# Side-chain replacements in a nanobody against a RusA-like endonuclease

## Sequences and site

Target, a Holliday junction resolvase RusA-like endonuclease from an unclassified Bosea: MKVVQLDLPLPVSANRIWRTTKTGRTYLNPEYKDWRKAALTSLWTQKPAGGFPYFSGAFDAQITVALKMRGDIDNRIKPLLDFLASAGIIENDKHAHGASITRSADVRAGMCRVHVYETKEAA

Starting binder, a nanobody (VHH): QVQLVESGGGLVQPRGSLRLSCAASGFTSSIYYISWYRQAPGKEREMVSTIYIKLDMTNYSDSVKGRFTISRDNAKNTVYLHMNSLKPEDTAVYYCNARTRDGNPWGQGTQVTVSS

Folding the sequences together gives this model.
């Protein structure tokens, strides 16, 4: 069974991924771009010898954040799944069978833990 | 399918420079990232540098950081490895590898030899 466990910096909230100019054009928030760089560095240092598995089908994601993380926890799911897709871990976040996010004392402030595993499907 | 062809290898003097090319063809929109690897005789293949297409980011191994630069030309579907300040220790067959939706194809390799 395919599984990935990652410790990543906590992403910016989903409502802060994009910004809009006065003329109505959208662009990526610089803080989100900076977060992606930090997340990629963390991913690189955690790469197993055989590389990360690729999730082309249904998957479940379990995300854990710090107990005292400020703001709504659900807003952190989207940026994490988008990052995993862009990094070639998952094909697309639309294949998520489920995604959960929980606060825990085991996670330090500013960090999150992400477990991705293959969802059992009819053979 | 994605196919990769390396080119640009050759014989070069120490402290010299060389540019390798990794030309991608086929379903190139499926490529998430391209990595350069190298393998010297009797050694294990080691990662040198990666360019993440979707994230527009790059990473380097410690042994080449500051000397090598990876870049791409979107119009030509080609990734370059610019190698500067070359050392005899850089002598190896250099391979490119892609992580794609359909698999992880390798190129055939290109020989780089650094000798005085």
């Amino acid at each position: 069974m395919k599984v990935v466990q990652l410790d990543l910096p906590l992403p910016v909230s989903a409502n802060r991924i994009w910004r809009t100019t006065k003329t109505g054009r959208t662009y990526l928030n610089p803080e989100y771009k900076d977060w992606r760089k930090a997340a990629l560095t963390s991913l690189w240092t955690q790469k197993p010898a055989g590389g990360f598995p690729y999730f082309s089908g249904a998957f479940d994601a379990q995300i854990t954040v710090a107990l005292k993380m400020r703001g709504d926890i659900d807003n952190r799911i989207k940026p994490l799944l988008d990052f995993l897709a862009s990094a070639g871990i998952i094909e697309n976040d639309k294949h998520a069978h489920g995604a959960s996010i929980t606060r825990s004392a085991d996670v330090r402030a500013g960090m999150c833990r992400v477990h991705v595993y293959e969802t059992k499907e009819a053979a | 399918q994605v196919q990769l062809v390396e080119s640009g290898g050759g014989l070069v003097q120490p402290r010299g420079s060389l540019r390798l090319s990794c030309a991608a063809s086929g379903f190139t929109s499926s490529i998430y990232y391209i990595s350069w690897y190298r393998q010297a005789p009797g050694k294990e293949r080691e990662m040198v540098s990666t360019i993440y297409i979707k994230l527009d980011m790059t990473n380097y191994s410690d042994s080449v950081k500051g000397r090598f630069t990876i870049s791409r030309d979107n119009a030509k579907n080609t990734v370059y490895l610019h190698m500067n300040s070359l050392k005899p220790e850089d002598t190896a067959v250099y391979y490119c590898n892609a992580r794609t939706r359909d698999g992880n194809p390798w190129g055939q390799g290109t020989q780089v030899t650094v000798s005085s």

The site combines helical and loop regions of the target. One helical stretch carries Arg36, Lys37, Leu40, Thr41, Leu43 and Trp44, and another carries Phe83, Ser86 and Ala87. The loops that follow them run through Lys47 to Tyr54 and Gly88 to Glu91.

All structures here, and all verdicts on whether binding rises, falls or holds, come from computation rather than measurement. Numbering is sequential along each chain and follows no antibody scheme. Each trial makes one replacement in the baseline, the best binder so far. The first baseline is the starting nanobody, which cannot be placed reliably on the target.

## Positions across the binding loops

Trial 1 makes L55T in CDR2, where the original leucine has no assignable contacts. Under L55T, the interface is predicted to become weaker. The variant's position is also uncertain, so the cost of a smaller, more polar side chain cannot be traced to any contact.

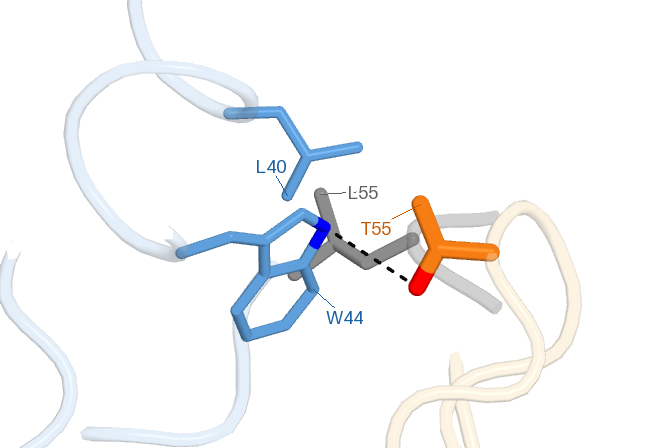
L55T near target Leu40 and Trp44, with the old binder laid onto the new pose, the old side chain gray, the new one orange and target residues blue. These views use one predicted model apiece and draw its polar contacts as dashes; a bond that most other predictions lack is treated as absent in the text.

Trial 2 makes R101W in CDR3, exchanging an arginine with no known partners for a large aromatic residue. This replacement shifts predicted binding unfavorably. Tryptophan offers a broad nonpolar surface, but no dependable binding mode emerges to show how it is accommodated.

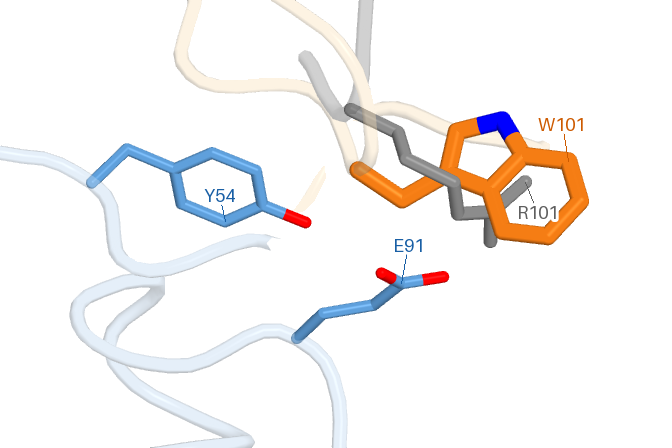
R101W with target Tyr54 and Glu91.

Trial 3 makes Y32F in CDR1, removing the hydroxyl from a tyrosine whose contacts are undetermined. Modelled binding is about on par with that of the baseline, which stays in place. With neither design reliably docked, the tie says little about the value of the hydroxyl.

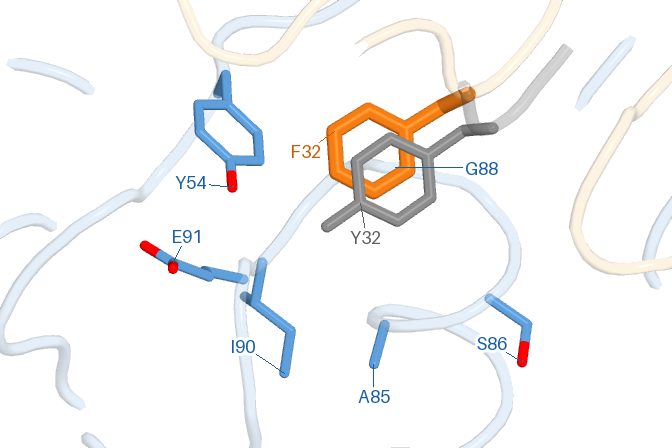
Y32F with target Tyr54, Ala85, Ser86, Gly88, Ile90 and Glu91.

Trial 4 makes R99F in CDR3, at another arginine without established contacts. The interface is expected to weaken. Phenylalanine lacks both the charge and the hydrogen-bond donors of arginine, but the unresolved complex does not show whether either loss is responsible.

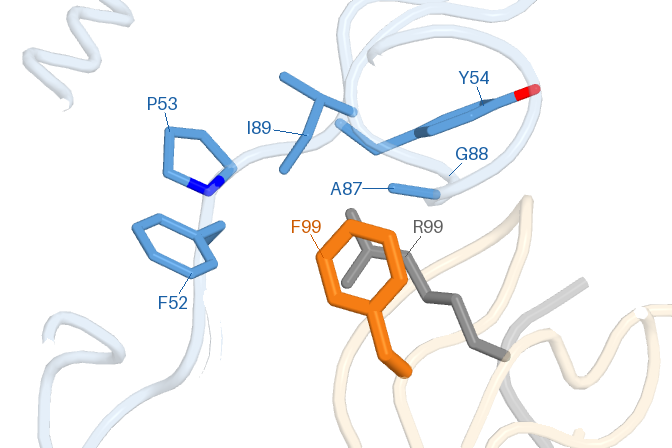
R99F with target Phe52, Pro53, Tyr54, Ala87, Gly88 and Ile89.

## The CDR2 loop

Trial 5 makes Y52V, replacing a tyrosine of undefined role with a short, branched side chain. Placed in the baseline, it moves computed binding in the unfavorable direction. The variant has no trustworthy placement, although the loss would fit a need for the ring's reach or surface.

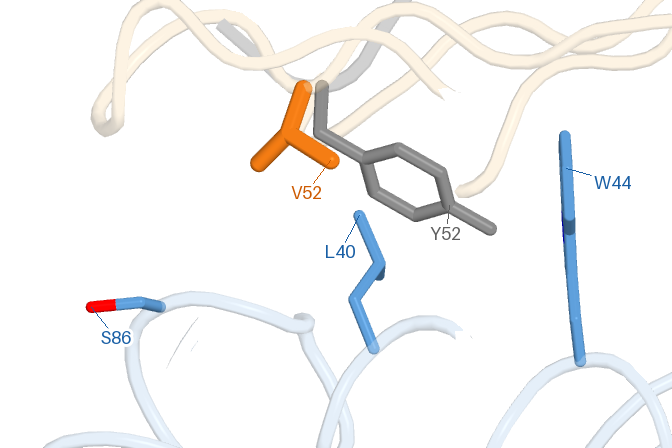
Y52V with target Leu40, Trp44 and Ser86.

Trial 6 returns to the binder's Leu55, still without assigned partners, and makes L55Y. Predicted binding is worse than that of the baseline, and the docking remains uncertain. Both a smaller and a larger hydroxyl-bearing residue now trail leucine, suggesting a preference for its size or nonpolar character.

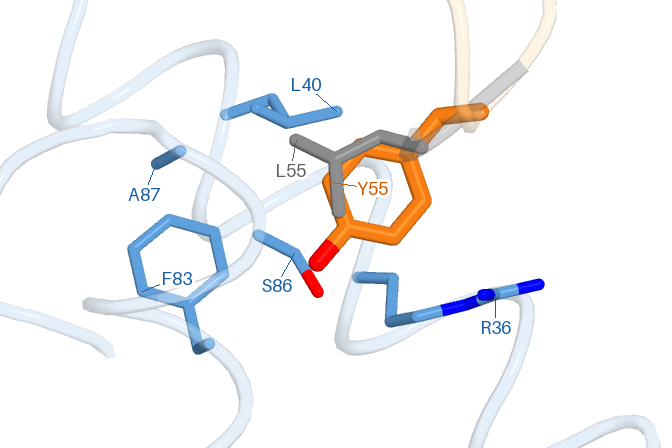
L55Y with target Arg36, Leu40, Phe83, Ser86 and Ala87.

Trial 7 makes K54Y, exchanging a flexible, charged lysine of unknown contacts for an aromatic ring. Under this replacement, the modelled interface becomes weaker. No credible arrangement of the two proteins is available to explain why.

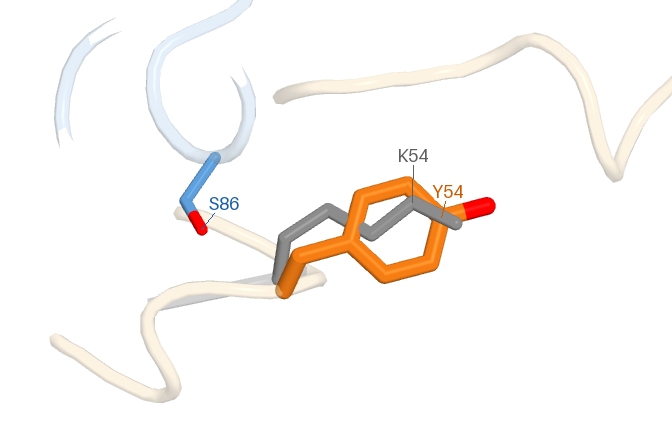
K54Y with target Ser86.

Trial 8 makes M57R at a methionine whose neighbors on the target are likewise undetermined. The replacement is predicted to shift binding unfavorably. It puts a positive charge on a formerly nonpolar position, but the variant is too poorly located to confirm that as the cause.

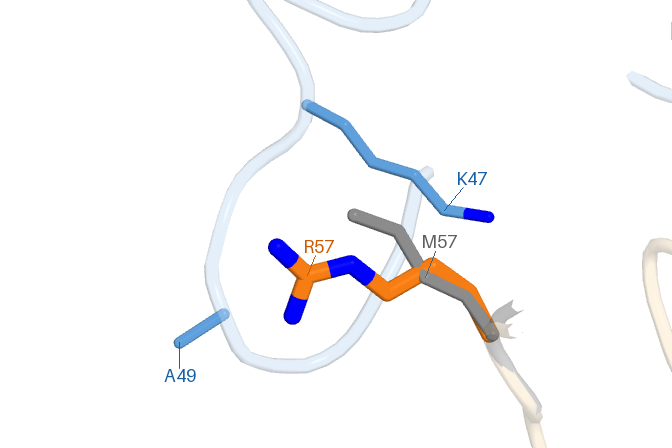
M57R near target Lys47 and Ala49, with the old binder laid onto the new pose.

## CDR3 and CDR1

Trial 9 makes R99K, a conservative replacement of the still unplaced CDR3 arginine. Computed binding is worse than that of the baseline, again without a reliable complex. Because lysine retains the positive charge, charge alone appears insufficient at this position.

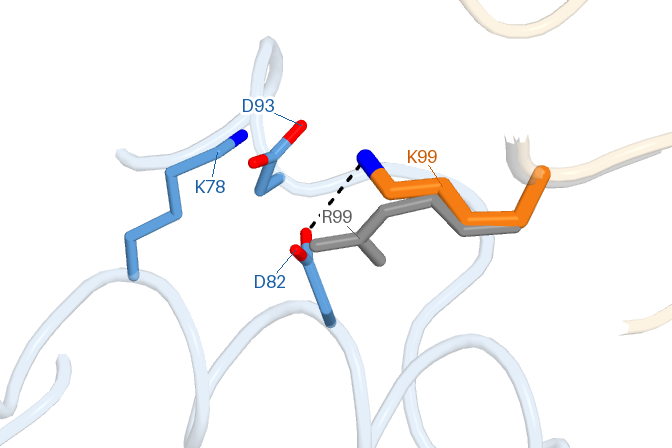
R99K near target Lys78, Asp82 and Asp93, with the old binder laid onto the new pose.

Trial 10 makes R99M, giving the same position a long, flexible but uncharged side chain. The interface is predicted to be weaker, and its geometry stays unresolved. Taken with the phenylalanine and lysine results, this points to a need for arginine's guanidinium group.

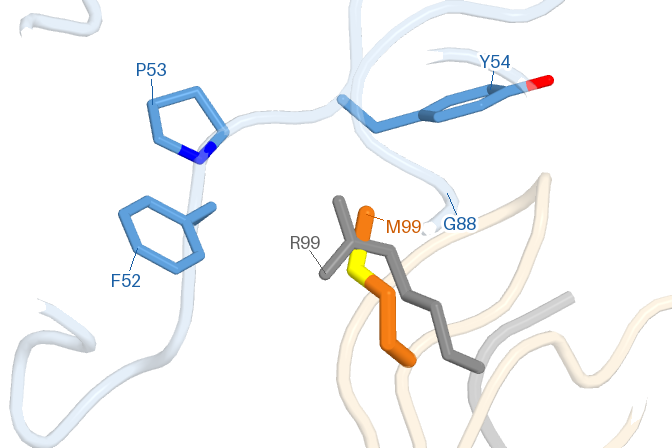
R99M with target Phe52, Pro53, Tyr54 and Gly88.

Trial 11 makes Y33Q in CDR1, where the tyrosine has no identifiable partners. Y33Q produces a large favorable shift in predicted binding and is carried forward in the new baseline. The nanobody now takes a defined position, with its Gln33 only grazing the target's Ala87 and Gly88. So light a contact hardly explains the gain. One possibility is that the bulkier tyrosine obstructs close approach to this part of the target.

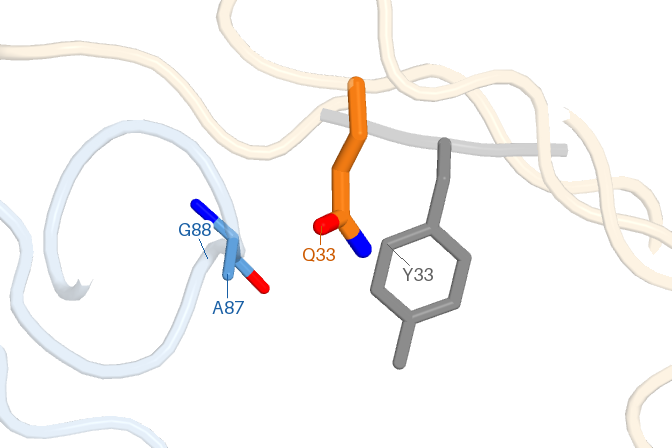
Y33Q with target Ala87 and Gly88.

Trial 12 makes R101S in CDR3, where the arginine now rests against the target's Asn92. Predicted binding is far better than that of the baseline, and the replacement is kept. The binder's Ser101 makes only marginal contact with target Tyr54 and Glu91, but the interface changes around it.

Binder Tyr32 trades a hydrogen bond to the backbone of target Glu91 for one to its side chain, and leaves target Ala85. Binder Leu55 loses contact with target Ala87. In the framework, Tyr37 meets the target's Gly50, and Met47 forms a backbone-to-backbone hydrogen bond with the target's Ala49. A small residue at position 101 probably lets the nanobody settle differently, which also fits the earlier predicted loss with tryptophan.

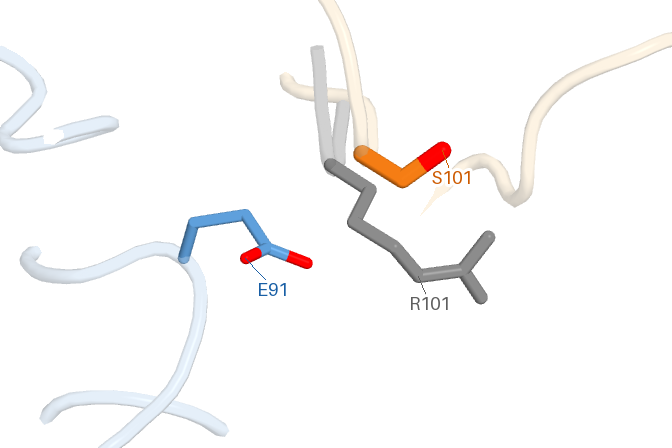
R101S near target Glu91, with the old binder laid onto the new pose.

## Contacts with the target's helices and loops

Trial 13 makes Y52K in CDR2, where the tyrosine lies against the target's Leu40 and Ala87. Under Y52K, the interface is expected to become much weaker, and the replacement is discarded. The variant can no longer be positioned with confidence. A charged lysine is probably a poor match for this nonpolar patch. Since valine also trails tyrosine, the position seems to need a broad ring as well as hydrophobic character.

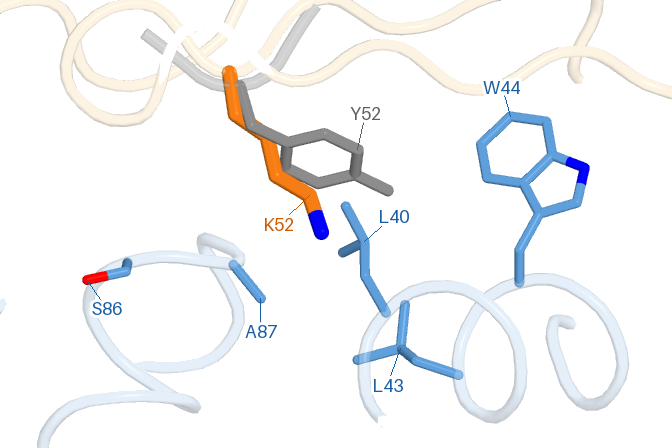
Y52K with target Leu40, Leu43, Trp44, Ser86 and Ala87, with the variant laid onto the earlier design's pose.

Trial 14 makes R99W in CDR3. The arginine hydrogen-bonds to the backbone of the target's Phe52, Pro53 and Gly88 and lies against its Tyr54 and Gly88. The replacement shifts modelled binding sharply for the worse, and the defined binding mode is lost. A guanidinium group can donate hydrogen bonds to several backbone carbonyls at once, here bridging two target loops. Tryptophan, phenylalanine, lysine and methionine cannot reproduce that geometry, which plausibly accounts for all four results.

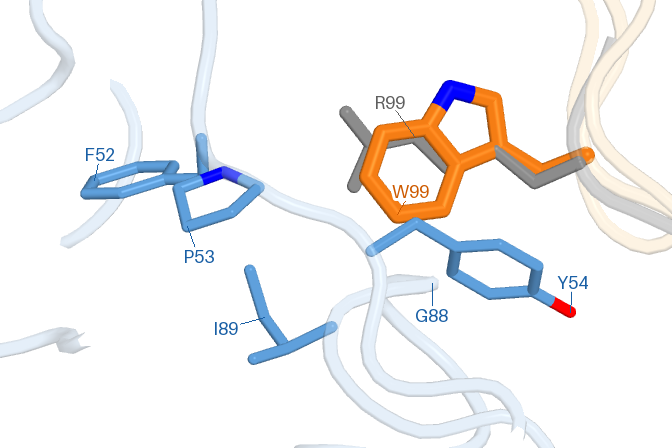
R99W with target Phe52, Pro53, Tyr54, Gly88 and Ile89, with the variant laid onto the earlier design's pose.

## CDR2 along the Leu40 helix

Trial 15 makes N59R, at an asparagine that touches only the target's Trp44. Computed binding is better than that of the baseline, and N59R is carried forward. The arginine keeps that contact, extends over target Leu40, and hydrogen-bonds to target Thr41 and the backbone of target Lys37.

Elsewhere, binder Tyr52 reaches target Trp44, binder Met57 reaches target Arg36, and binder Tyr37 gains a hydrogen bond to the backbone of target Gly50. The likely advantage is a long side chain that covers the helix's nonpolar face while delivering hydrogen-bond donors to polar groups further along it.

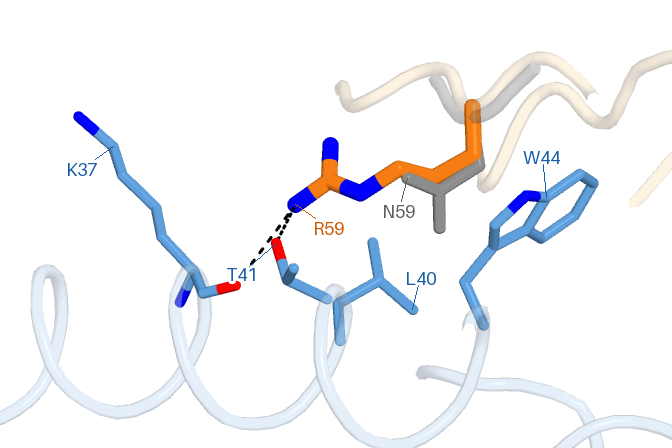
N59R with target Lys37, Leu40, Thr41 and Trp44.

Trial 16 makes L55F, where the leucine sits against the target's Arg36, Leu40 and Ser86. The predicted interface becomes weaker, so leucine stays. Phenylalanine retains these contacts and adds target Phe83 and Ala87. However, binder Tyr32 loses its hydrogen bond to target Glu91 and instead lies against target Ala85, Ser86 and Gly88, while binder Tyr37 loses its hold on target Gly50.

The larger ring may gain local contact at the expense of the fit elsewhere. With the threonine and tyrosine results, this suggests that a medium-sized aliphatic residue suits the position.

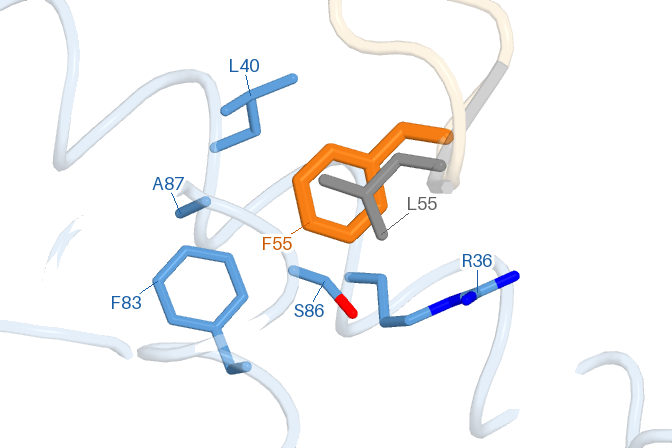
L55F with target Arg36, Leu40, Phe83, Ser86 and Ala87.

Trial 17 makes R59E, reversing the charge of the arginine that spans the target's Lys37, Leu40, Thr41 and Trp44. The replacement causes a large unfavorable shift in predicted binding and is not kept. The glutamate contacts and hydrogen-bonds to target Trp44 and forms a salt bridge with target Lys47, but the nanobody moves.

Binder Tyr32 parts from target Glu91 and meets target Ala85 and Ser86, binder Leu55 touches target Ala87, and binder Tyr37 releases target Gly50. Like asparagine, glutamate does not span the helix as arginine does, and the salt bridge apparently cannot compensate for the lost contacts.

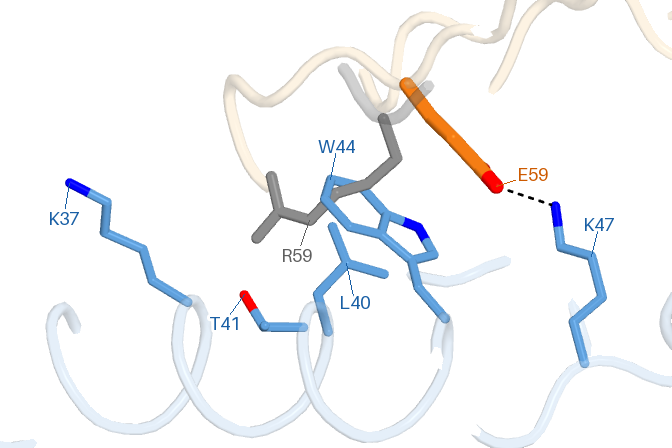
R59E with target Lys37, Leu40, Thr41, Trp44 and Lys47.

## The assembled complex

The best design combines Y33Q, R101S and N59R. It is predicted to bind far better than the starting nanobody, and its interface is modelled with confidence.

Final sequence: QVQLVESGGGLVQPRGSLRLSCAASGFTSSIYQISWYRQAPGKEREMVSTIYIKLDMTRYSDSVKGRFTISRDNAKNTVYLHMNSLKPEDTAVYYCNARTSDGNPWGQGTQVTVSS

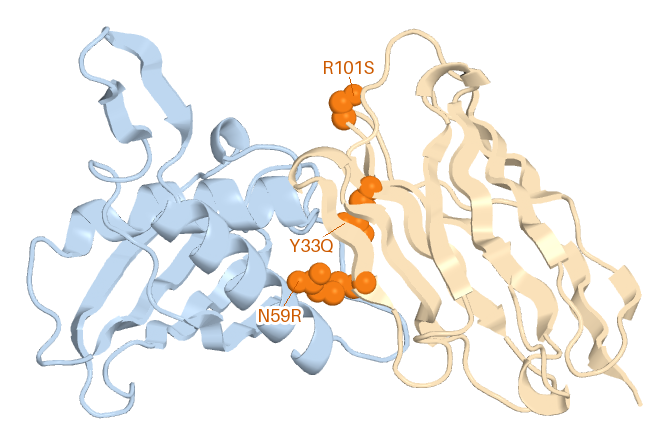
The whole final complex, with the target pale blue, the binder pale orange and the side chains that differ from the start as orange spheres.

## What the target wants from a binder

Along the target helix bearing Leu40 and Trp44, the predictions favor nonpolar coverage from CDR2: an aromatic tyrosine at binder position 52, leucine at 55 and methionine at 57. Arginine at 59 adds both reach and hydrogen bonds, and lysine at 54, beside target Ser86, is preferred to tyrosine. Binder Met47, Thr50 and Tyr60 also engage target Trp44, although none is varied here.

At the target's loops, the predictions favor hydrogen bonding, above all from binder Arg99 to the backbone of Phe52, Pro53 and Gly88. Binder Tyr32 bonds to target Glu91, Tyr37 to target Gly50, Met47 to target Ala49 and Thr100 to target Tyr54, though the individual worth of these bonds is not established. Binder positions 33 and 101 do better with glutamine and serine than with the larger residues tried, apparently because they leave room for the rest of the interface.

The predictions argue against replacing binder Arg99, putting lysine or valine at 52, putting a ring or threonine at 55, and placing arginine at 57 or glutamate at 59. An added contact or salt bridge is not expected to help if it costs the hydrogen bonds that hold the nanobody against the target's loops.